The target is a glutaredoxin domain-containing protein from Hanseniaspora.

Target sequence: MPITYEQAKAEVEQIISSNKLVLFTASWCPDCVYVKEVLTKHDVLDKFFVWELANYEKGSDDFKTYCKVWFEQACGQQNIPLLFTDGVYFGTEHQIRSWEKNDKIEKNINKFFH

Starting antibody Fv, with heavy (HC) and light (LC) chains each numbered sequentially: VH: QVQLQQSGPGLVKPSGTLSLTCAVSGADDDVVYLLSWVRQSPGRGLEWIGGINSLGSTYYSPSLKSRVTMSVDQPKNQFSLHLTSVTAADTAVYYCARTEPQTAYWGQGTLVTVSS VL: DIQLTQSPSSLSVSVGDRVTITCRASQAIFNFLAWYQQKPGKAPKLLLYAASRLASGVPSRFSGSGSGTDFTLTISSLQPEDFATYYCQHYYLPIFFGGGTKVEIK

The two are predicted to dock like this:
């Protein structure tokens, strides 16, 4: 069943509107694995709705393509992982690497709940 | 405290190149951001010219993209605009801005007049 | 490209009035909308982001609503310092501003 761009967009927008923290990932993505490992290390991964591309539509190139178009428009890039709080894009693996290096993971994540 | 300080000439001849620089100080470099140039003609509204995000990707307004380039000098924390082939229609106050997920910072504005 | 249309283009109002400004997007933009306030000779100041969330230090008399294509900025009781021009801006790339709404003294 072909999916439209508007349907893919609506699904992604519903996820970021329905969850305080969202992490867009794919299980094959090394940067996504890194982010999950760091957030797990700091006991904050359970605060995230973890979205997994592999679970969505197995083998659907249209859905993956449409998500990348949306990511470019919303975040200025097509690559995952992408992190959202309250519908607002706030980071990628680059922010998580920097926060881990500077011991800011827990501080920055917990700030979103105040 | 994050501060944006603009510099560059306020008078440019027609067909010349408008060049402005924005120095960013006090900014947290481990957050997502977009550095933008925005202009405002006398008696008109705000017009986004383009920007460079924290990953170095550039985006330009469709109406200006053939004449605009932007660059960042990370060691100097400087962000530059170049607009070529200017006409009187490019006379405006030019602002640099840094937008972050929950806040925005703006430069002081630079009036650039295109006149012979 | 996603255009923004603001209305009205200007308002004449008195201190204490409830002010409503609208912004319409040519395509759905979810809640990716900001509101800015600008006074003469000054840079714009962020009031709201994500359509309805107040920026730090912004008085609670400012509120925003909407999702999709139709958005509203409301000032519940206008204060003397609120006479200014207000702009909506979406932040899907490429970014666009609305045409502005000038709120001036009656």
């Amino acid at each position: 069943m072909p999916i439209t761009y508007e349907q893919a967009k609506a699904e992604v927008e519903q996820i970021i509107s329905s969850n305080k923290l969202v992490l867009f990932t794919a299980s094959w993505c090394p940067d996504c694995v890194y982010v999950k490992e760091v957030l797990t290390k700091h006991d904050v991964l359970d605060k995230f709705f973890v979205w997994e591309l592999a679970n969505y539509e197995k083998g659907s190139d249209d859905f993956k393509t449409y998500c990348k178009v949306w990511f470019e428009q919303a975040c200025g890039q097509q690559n995952i992982p992408l992190l959202f709080t309250d519908g607002v894009y706030f980071g990628t693996e680059h922010q998580i690497r920097s926060w881990e290096k500077n011991d800011k993971i827990e501080k920055n994540i917990n700030k979103f709940f105040h | 405290q994050v501060q944006l300080q603009q510099s560059g000439p306020g008078l440019v001849k027609p067909s010349g190149t408008l060049s402005l620089t924005c120095a960013v100080s006090g900014a947290d470099d481990d957050v997502v951001y977009l550095l933008s140039w925005v202009r405002q003609s006398p008696g008109r509204g705000l017009e986004w010219i383009g920007g460079i995000n924290s990953l170095g990707s550039t985006y330009y307004s469709p109406s200006l993209k053939s004449r605009v380039t932007m660059s960042v000098d990370q060691p100097k924390n400087q962000f530059s605009l170049h607009l070529t082939s200017v006409t009187a229609a490019d006379t405006a106050v030019y602002y640099c801005a840094r937008t972050e997920p929950q806040t925005a910072y703006w430069g002081q504005g630079t009036l650039v007049t295109v006149s012979s | 490209d996603i255009q923004l249309t603001q209305s009205p283009s200007s308002l004449s109002v008195s201190v204490g009035d409830r002010v409503t400004i609208t912004c319409r997007a040519s395509q759905a933009i979810f809640n990716f909308l900001a509101w800015y306030q600008q006074k003469p000779g000054k840079a714009p100041k962020l009031l709201l982001y994500a359509a309805s969330r107040l920026a730090s230090g912004v008085p609670s008399r400012f509120s925003g609503s909407g999702s999709g294509t139709d958005f509203t900025l409301t000032i519940s009781s206008l204060q003397p310092e609120d006479f200014a021009t207000y702009y909506c801006q979406h932040y899907y790339l490429p970014i666009f501003f609305g045409g502005g709404t000038k709120v001036e003294i009656k």

Every structure and outcome here reflects a computer model's view of the interface, not a lab measurement.

Problem: Is the variant with HC D30N and LC Y49L predicted to bind worse than the starting design, our first baseline?

Solution: Yes, far worse. HC D30, in CDR-H1, has a salt bridge to target K104 and a backbone hydrogen bond to W99, while framework LC Y49 rests against target V88. The swaps remove a charge and an aromatic ring, and the variant cannot be placed reliably. Either could be responsible.

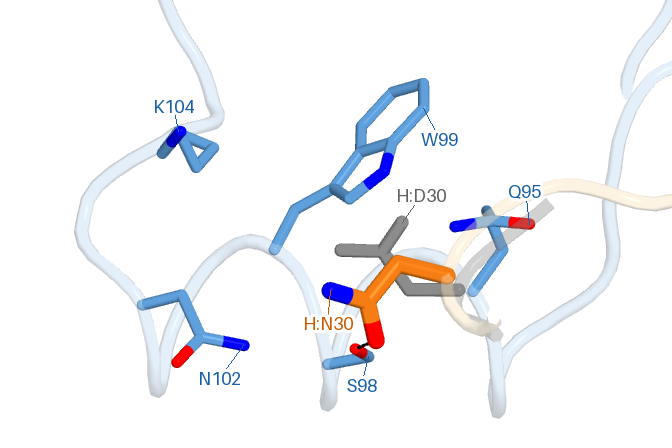
HC D30N near target W99 and K104, with the old side chain gray, the new one orange and target residues blue. Dashes in these pictures mark polar contacts in a single prediction; the text follows the consensus of the predictions, so the two can differ.

Problem: How does LC Y92R alter the predicted interaction?

Solution: It is greatly diminished. This CDR-L3 tyrosine hydrogen-bonds to target E13 and W70 and lies against Q73 and A74. With arginine, no dependable pose emerges, suggesting that this arrangement needs the ring's fit.

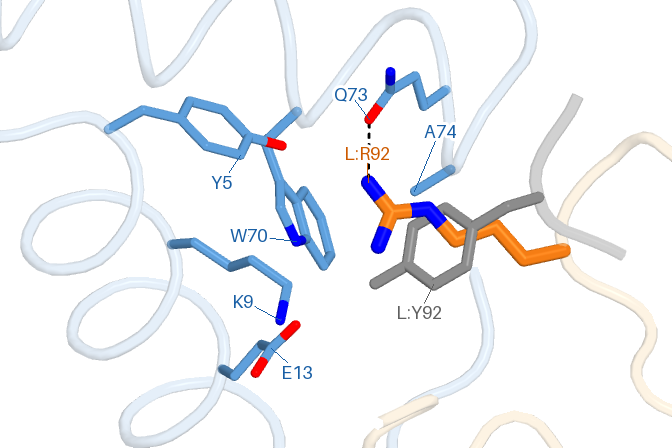
LC Y92R beside target E13, W70, Q73 and A74.

Problem: For predicted binding, is HC V32T an upgrade or a downgrade?

Solution: A large downgrade. The CDR-H1 valine nestles against target Y89, F90, G91 and Q95. Threonine trades a methyl for a hydroxyl, which may go unsatisfied in this setting, and the pose becomes uncertain.

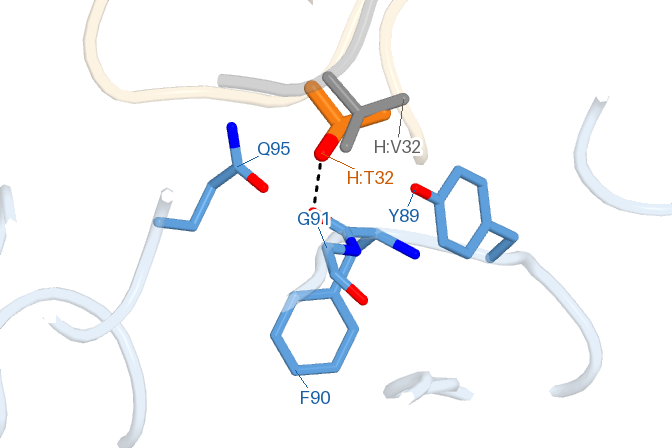
HC V32T beside target Y89, F90, G91 and Q95.

Problem: Is LC F30Y predicted to bind worse than the baseline?

Solution: Yes, it is worse. Both rings at this CDR-L1 position lie against target E13, I16 and S17, so the contacts do not explain the drop.

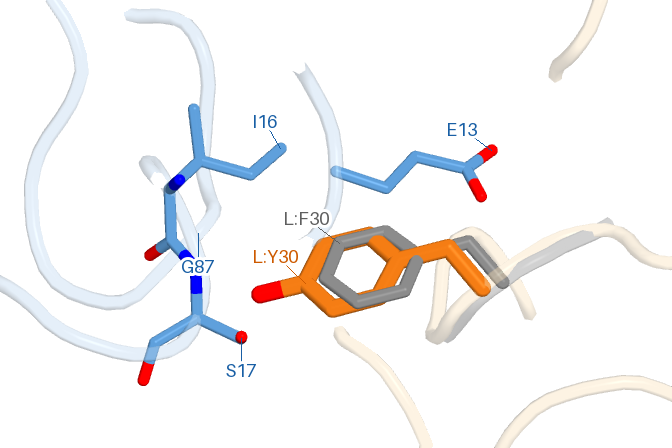
LC F30Y beside target E13, I16 and S17.

Problem: What does HC S54R do to the modelled interaction?

Solution: It is sharply diminished. This CDR-H2 serine has no lasting target contact, yet arginine leaves the complex without a reliable pose. Its bulk or charge may be hard to accommodate.

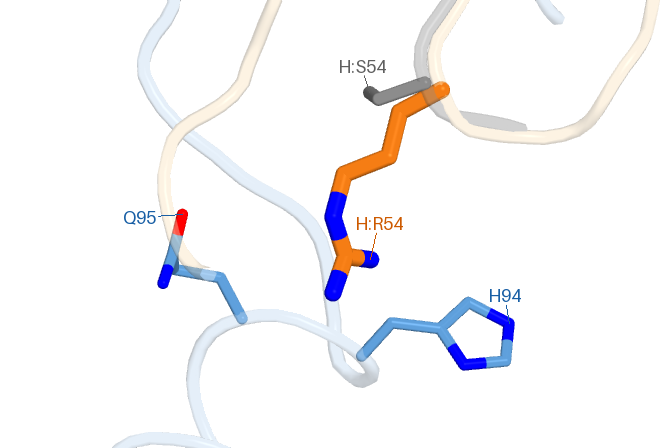
HC S54R near target H94 and Q95.

Problem: Is HC D30V with LC R53K a predicted upgrade or downgrade?

Solution: A downgrade. HC V30 loses aspartate's links to target W99 and K104, and LC K53, in CDR-L2, loses arginine's salt bridge to target D86 despite keeping the charge. The binder shifts, and HC V32 gives up most of its packing. New contacts from HC V31 and L55 apparently fail to compensate.

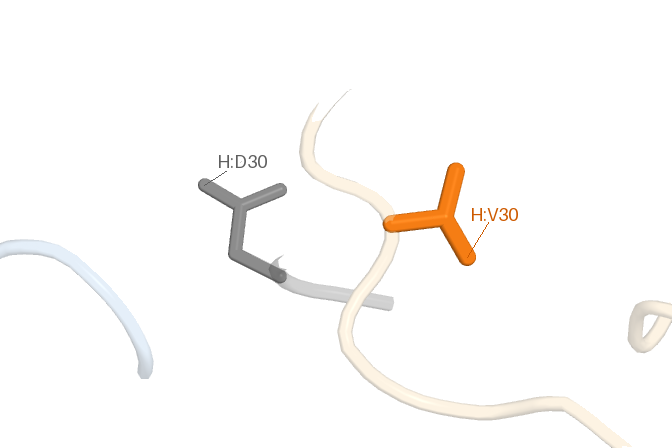
HC D30V, with the old binder laid onto the new pose and no target residue near enough to draw.

Problem: Is HC V32T with HC S57H predicted to bind worse than the baseline?

Solution: No, it is better, and both swaps carry forward. HC T32 keeps contact with target Y89 and F90. In CDR-H2, S57 only grazes target G76, whereas histidine hydrogen-bonds to that residue's backbone and leans on Q77. Since V32T alone fares badly, histidine's longer reach probably makes the difference.

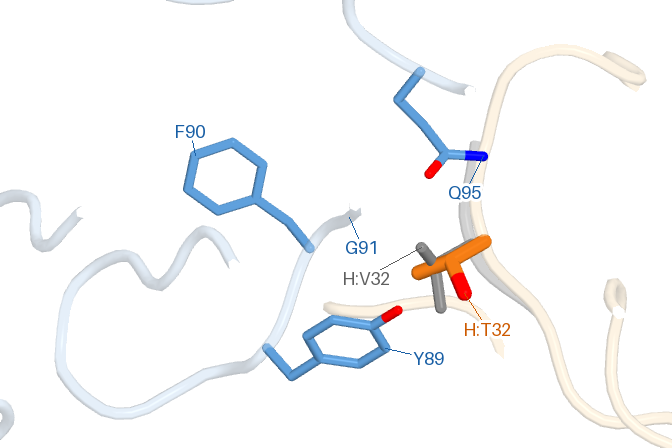
HC V32T with target Y89, F90, G91 and Q95.

Problem: How do LC F30S and LC R53W change the predicted interaction?

Solution: It is diminished. The small serine still touches target E13 but loses the ring's contacts with I16 and S17. Tryptophan sits against target D86 without a charge to form the salt bridge, and LC Y49 leaves target V88. Any of these losses may contribute.

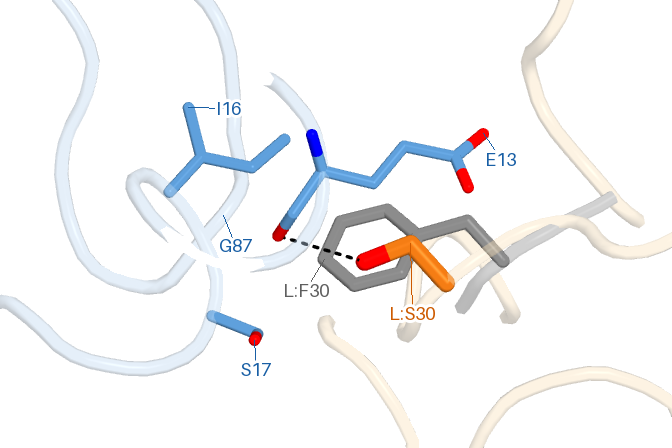
LC F30S beside target E13, I16 and S17.

Problem: For modelled binding, is HC Q102I with LC Y91F an upgrade or a downgrade?

Solution: A steep downgrade. HC 102, in CDR-H3, makes no stable contact before or after, and LC 91, in CDR-L3, only brushes target Q73 with either ring. HC Y59 loses packing against target E72, while HC D30 and T32 gain hydrogen bonds. These changes do not explain so large a fall.

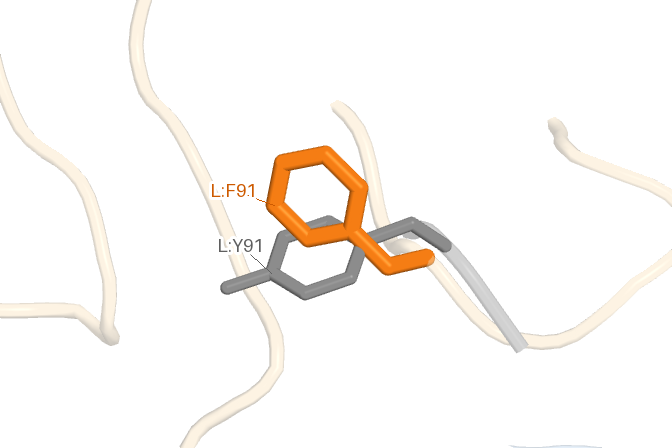
LC Y91F, with no target residue near enough to draw.

Problem: Is LC Y91W with LC Y92L expected to bind worse than the baseline?

Solution: Yes, much worse. LC Y91, which just skims target Q73, grows bulkier, while leucine cannot replace LC Y92's hydrogen bonds to target E13 and W70. No trustworthy pose remains, perhaps through crowding, lost bonds or both.

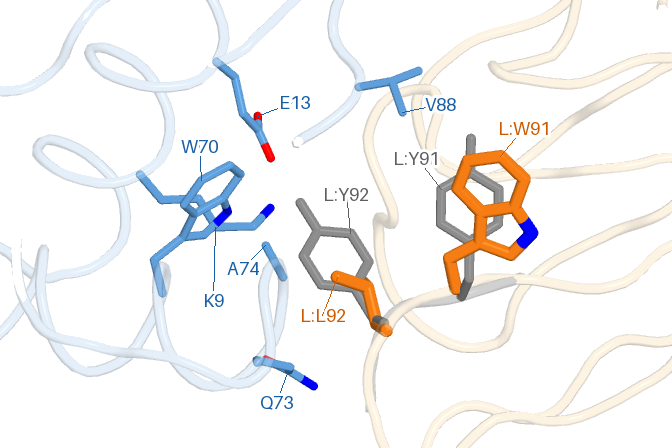
LC Y91W and Y92L near target E13, W70, Q73 and V88.

Problem: How do HC P101G and LC L93I alter the predicted interaction?

Solution: It is greatly diminished. LC 93 keeps its backbone hydrogen bond to target Q73. In CDR-H3, glycine loses proline's packing against target F90 and only grazes V88 and Y89, while HC D30 lets go of target W99 and K104. A floppier loop is a plausible cause, though neither swap is tested alone.

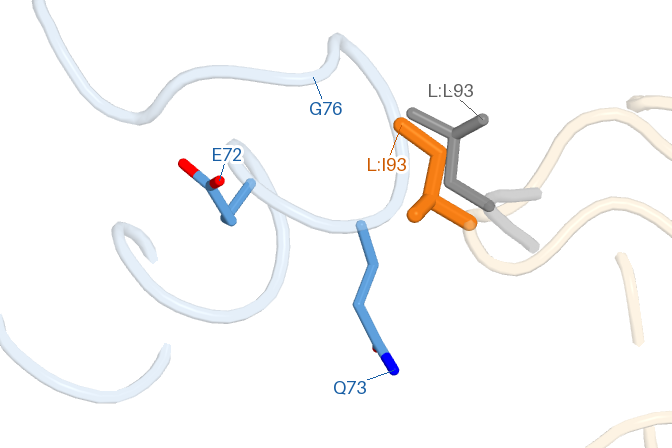
LC L93I beside target E72, Q73 and G76.

Problem: Is HC Y59W with LC F30Y a predicted upgrade or downgrade?

Solution: An upgrade, and it becomes the baseline. In CDR-H2, Y59 hydrogen-bonds to target E72 and the G76 backbone; tryptophan instead bonds to the Q73 backbone and rests on C75. LC Y30 touches target Q14 in place of I16.

The binder shifts. HC D30, T32 and N53 gain hydrogen bonds to target S98, F90 and C75 respectively, while HC N53 and H57 lose theirs to target G76, and HC P101 leaves target F90. F30Y alone hurts the starting design, so tryptophan may drive the gain, but the baseline has also changed since then.

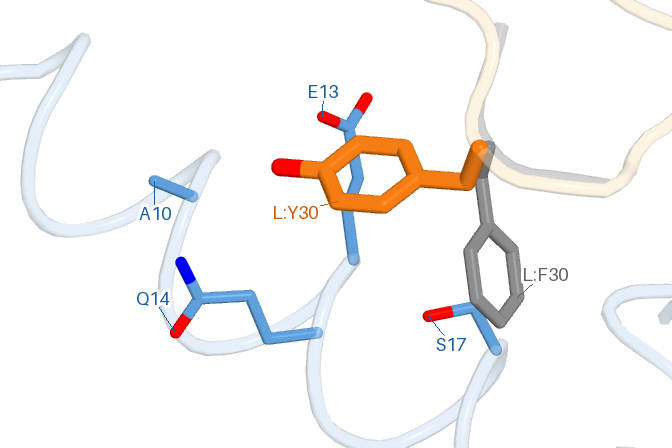
LC F30Y near target E13, Q14 and S17, with the old binder laid onto the new pose.

Problem: Is HC N53W with LC L93M predicted to bind worse than the baseline?

Solution: Yes, far worse. HC N53, in CDR-H2, hydrogen-bonds to the target's C75 backbone, while LC L93 now only brushes target A74. The variant has no reliable placement, possibly because tryptophan is too large for asparagine's niche, though methionine may also contribute.

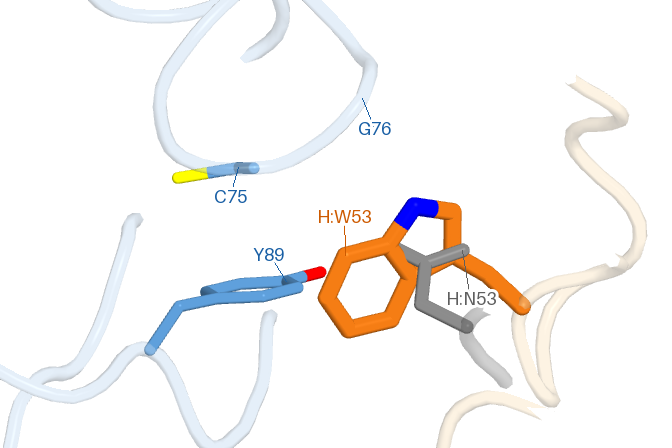
HC N53W near target C75, G76 and Y89.

Problem: What does LC L93W do to the modelled interaction?

Solution: It is severely diminished. Leucine makes little contact with target A74, yet tryptophan leaves the pose unresolved. The larger ring may crowd the target helix or distort CDR-L3.

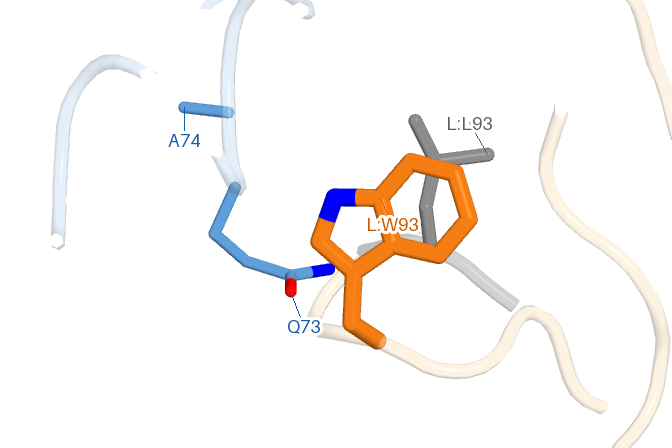
LC L93W beside target Q73 and A74.

Problem: On the current baseline, is LC Y92R a predicted upgrade or downgrade?

Solution: An upgrade, and it is kept. In the shifted pose, LC Y92 contacts only target E13. Arginine turns that hydrogen bond into a salt bridge and also lies against target W70. HC W59 gains packing with target Q73, and LC Y91 bonds to the target's D86 backbone. The same swap badly hurts the starting design, where tyrosine probably has more to lose.

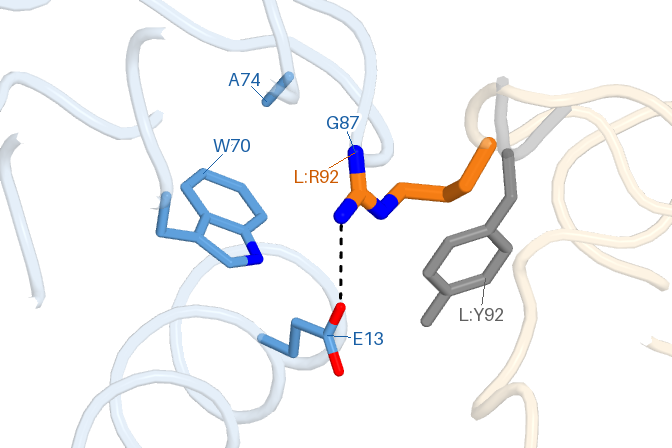
LC Y92R near target E13, W70 and A74.

Problem: Is HC N53Q with LC F32L predicted to bind worse than the baseline?

Solution: Yes, much worse. Glutamine lengthens the side chain that bonds to the target's C75 backbone, and leucine removes a CDR-L1 ring seated against target I16, S17 and G87. The pose becomes unreliable, and either change in fit could be the cause.

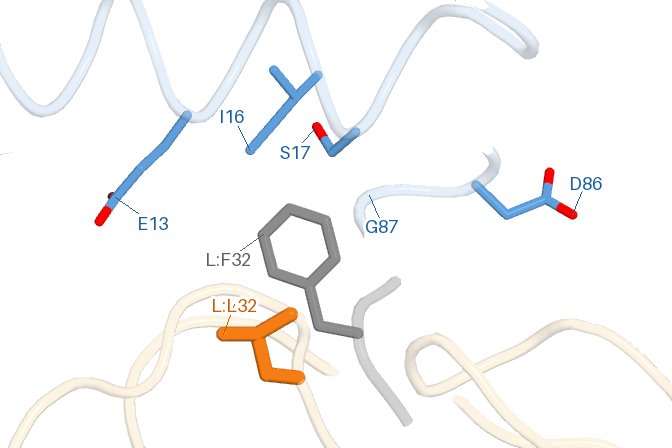
LC F32L beside target I16, S17 and G87.

The best design carries HC V32T, S57H and Y59W with LC F30Y and Y92R. It is predicted to bind far better than the start, with a confidently modelled interface.

Final sequence: VH: QVQLQQSGPGLVKPSGTLSLTCAVSGADDDVTYLLSWVRQSPGRGLEWIGGINSLGHTWYSPSLKSRVTMSVDQPKNQFSLHLTSVTAADTAVYYCARTEPQTAYWGQGTLVTVSS VL: DIQLTQSPSSLSVSVGDRVTITCRASQAIYNFLAWYQQKPGKAPKLLLYAASRLASGVPSRFSGSGSGTDFTLTISSLQPEDFATYYCQHYRLPIFFGGGTKVEIK

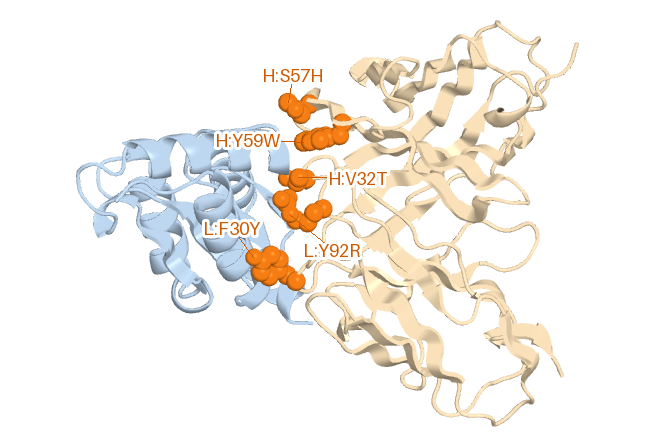
The final complex, with the target pale blue, the binder pale orange and the changed side chains as orange spheres.

The predictions favor complementary charges at three sites: HC D30 opposite target K104, LC R53 opposite target D86 and, once the pose has shifted, LC R92 opposite target E13. They favor aromatic rings at LC 30 and 32 against the target helix bearing S17. Around target Q73 to G76, they favor HC W59 and H57 for packing, with the short, polar HC N53 bonding to the backbone. Along the target's V88 to F90 strand, they favor compact HC T32 and P101 alongside LC Y91, though threonine succeeds only with HC H57 present.

The predictions discourage removing those charges, shrinking the CDR-L1 rings, or adding bulk at HC 54 or LC 93, even though those two positions look nearly free. Several of these preferences rest on paired swaps, and some reverse with the background, so each swap is best judged in the pose it will join.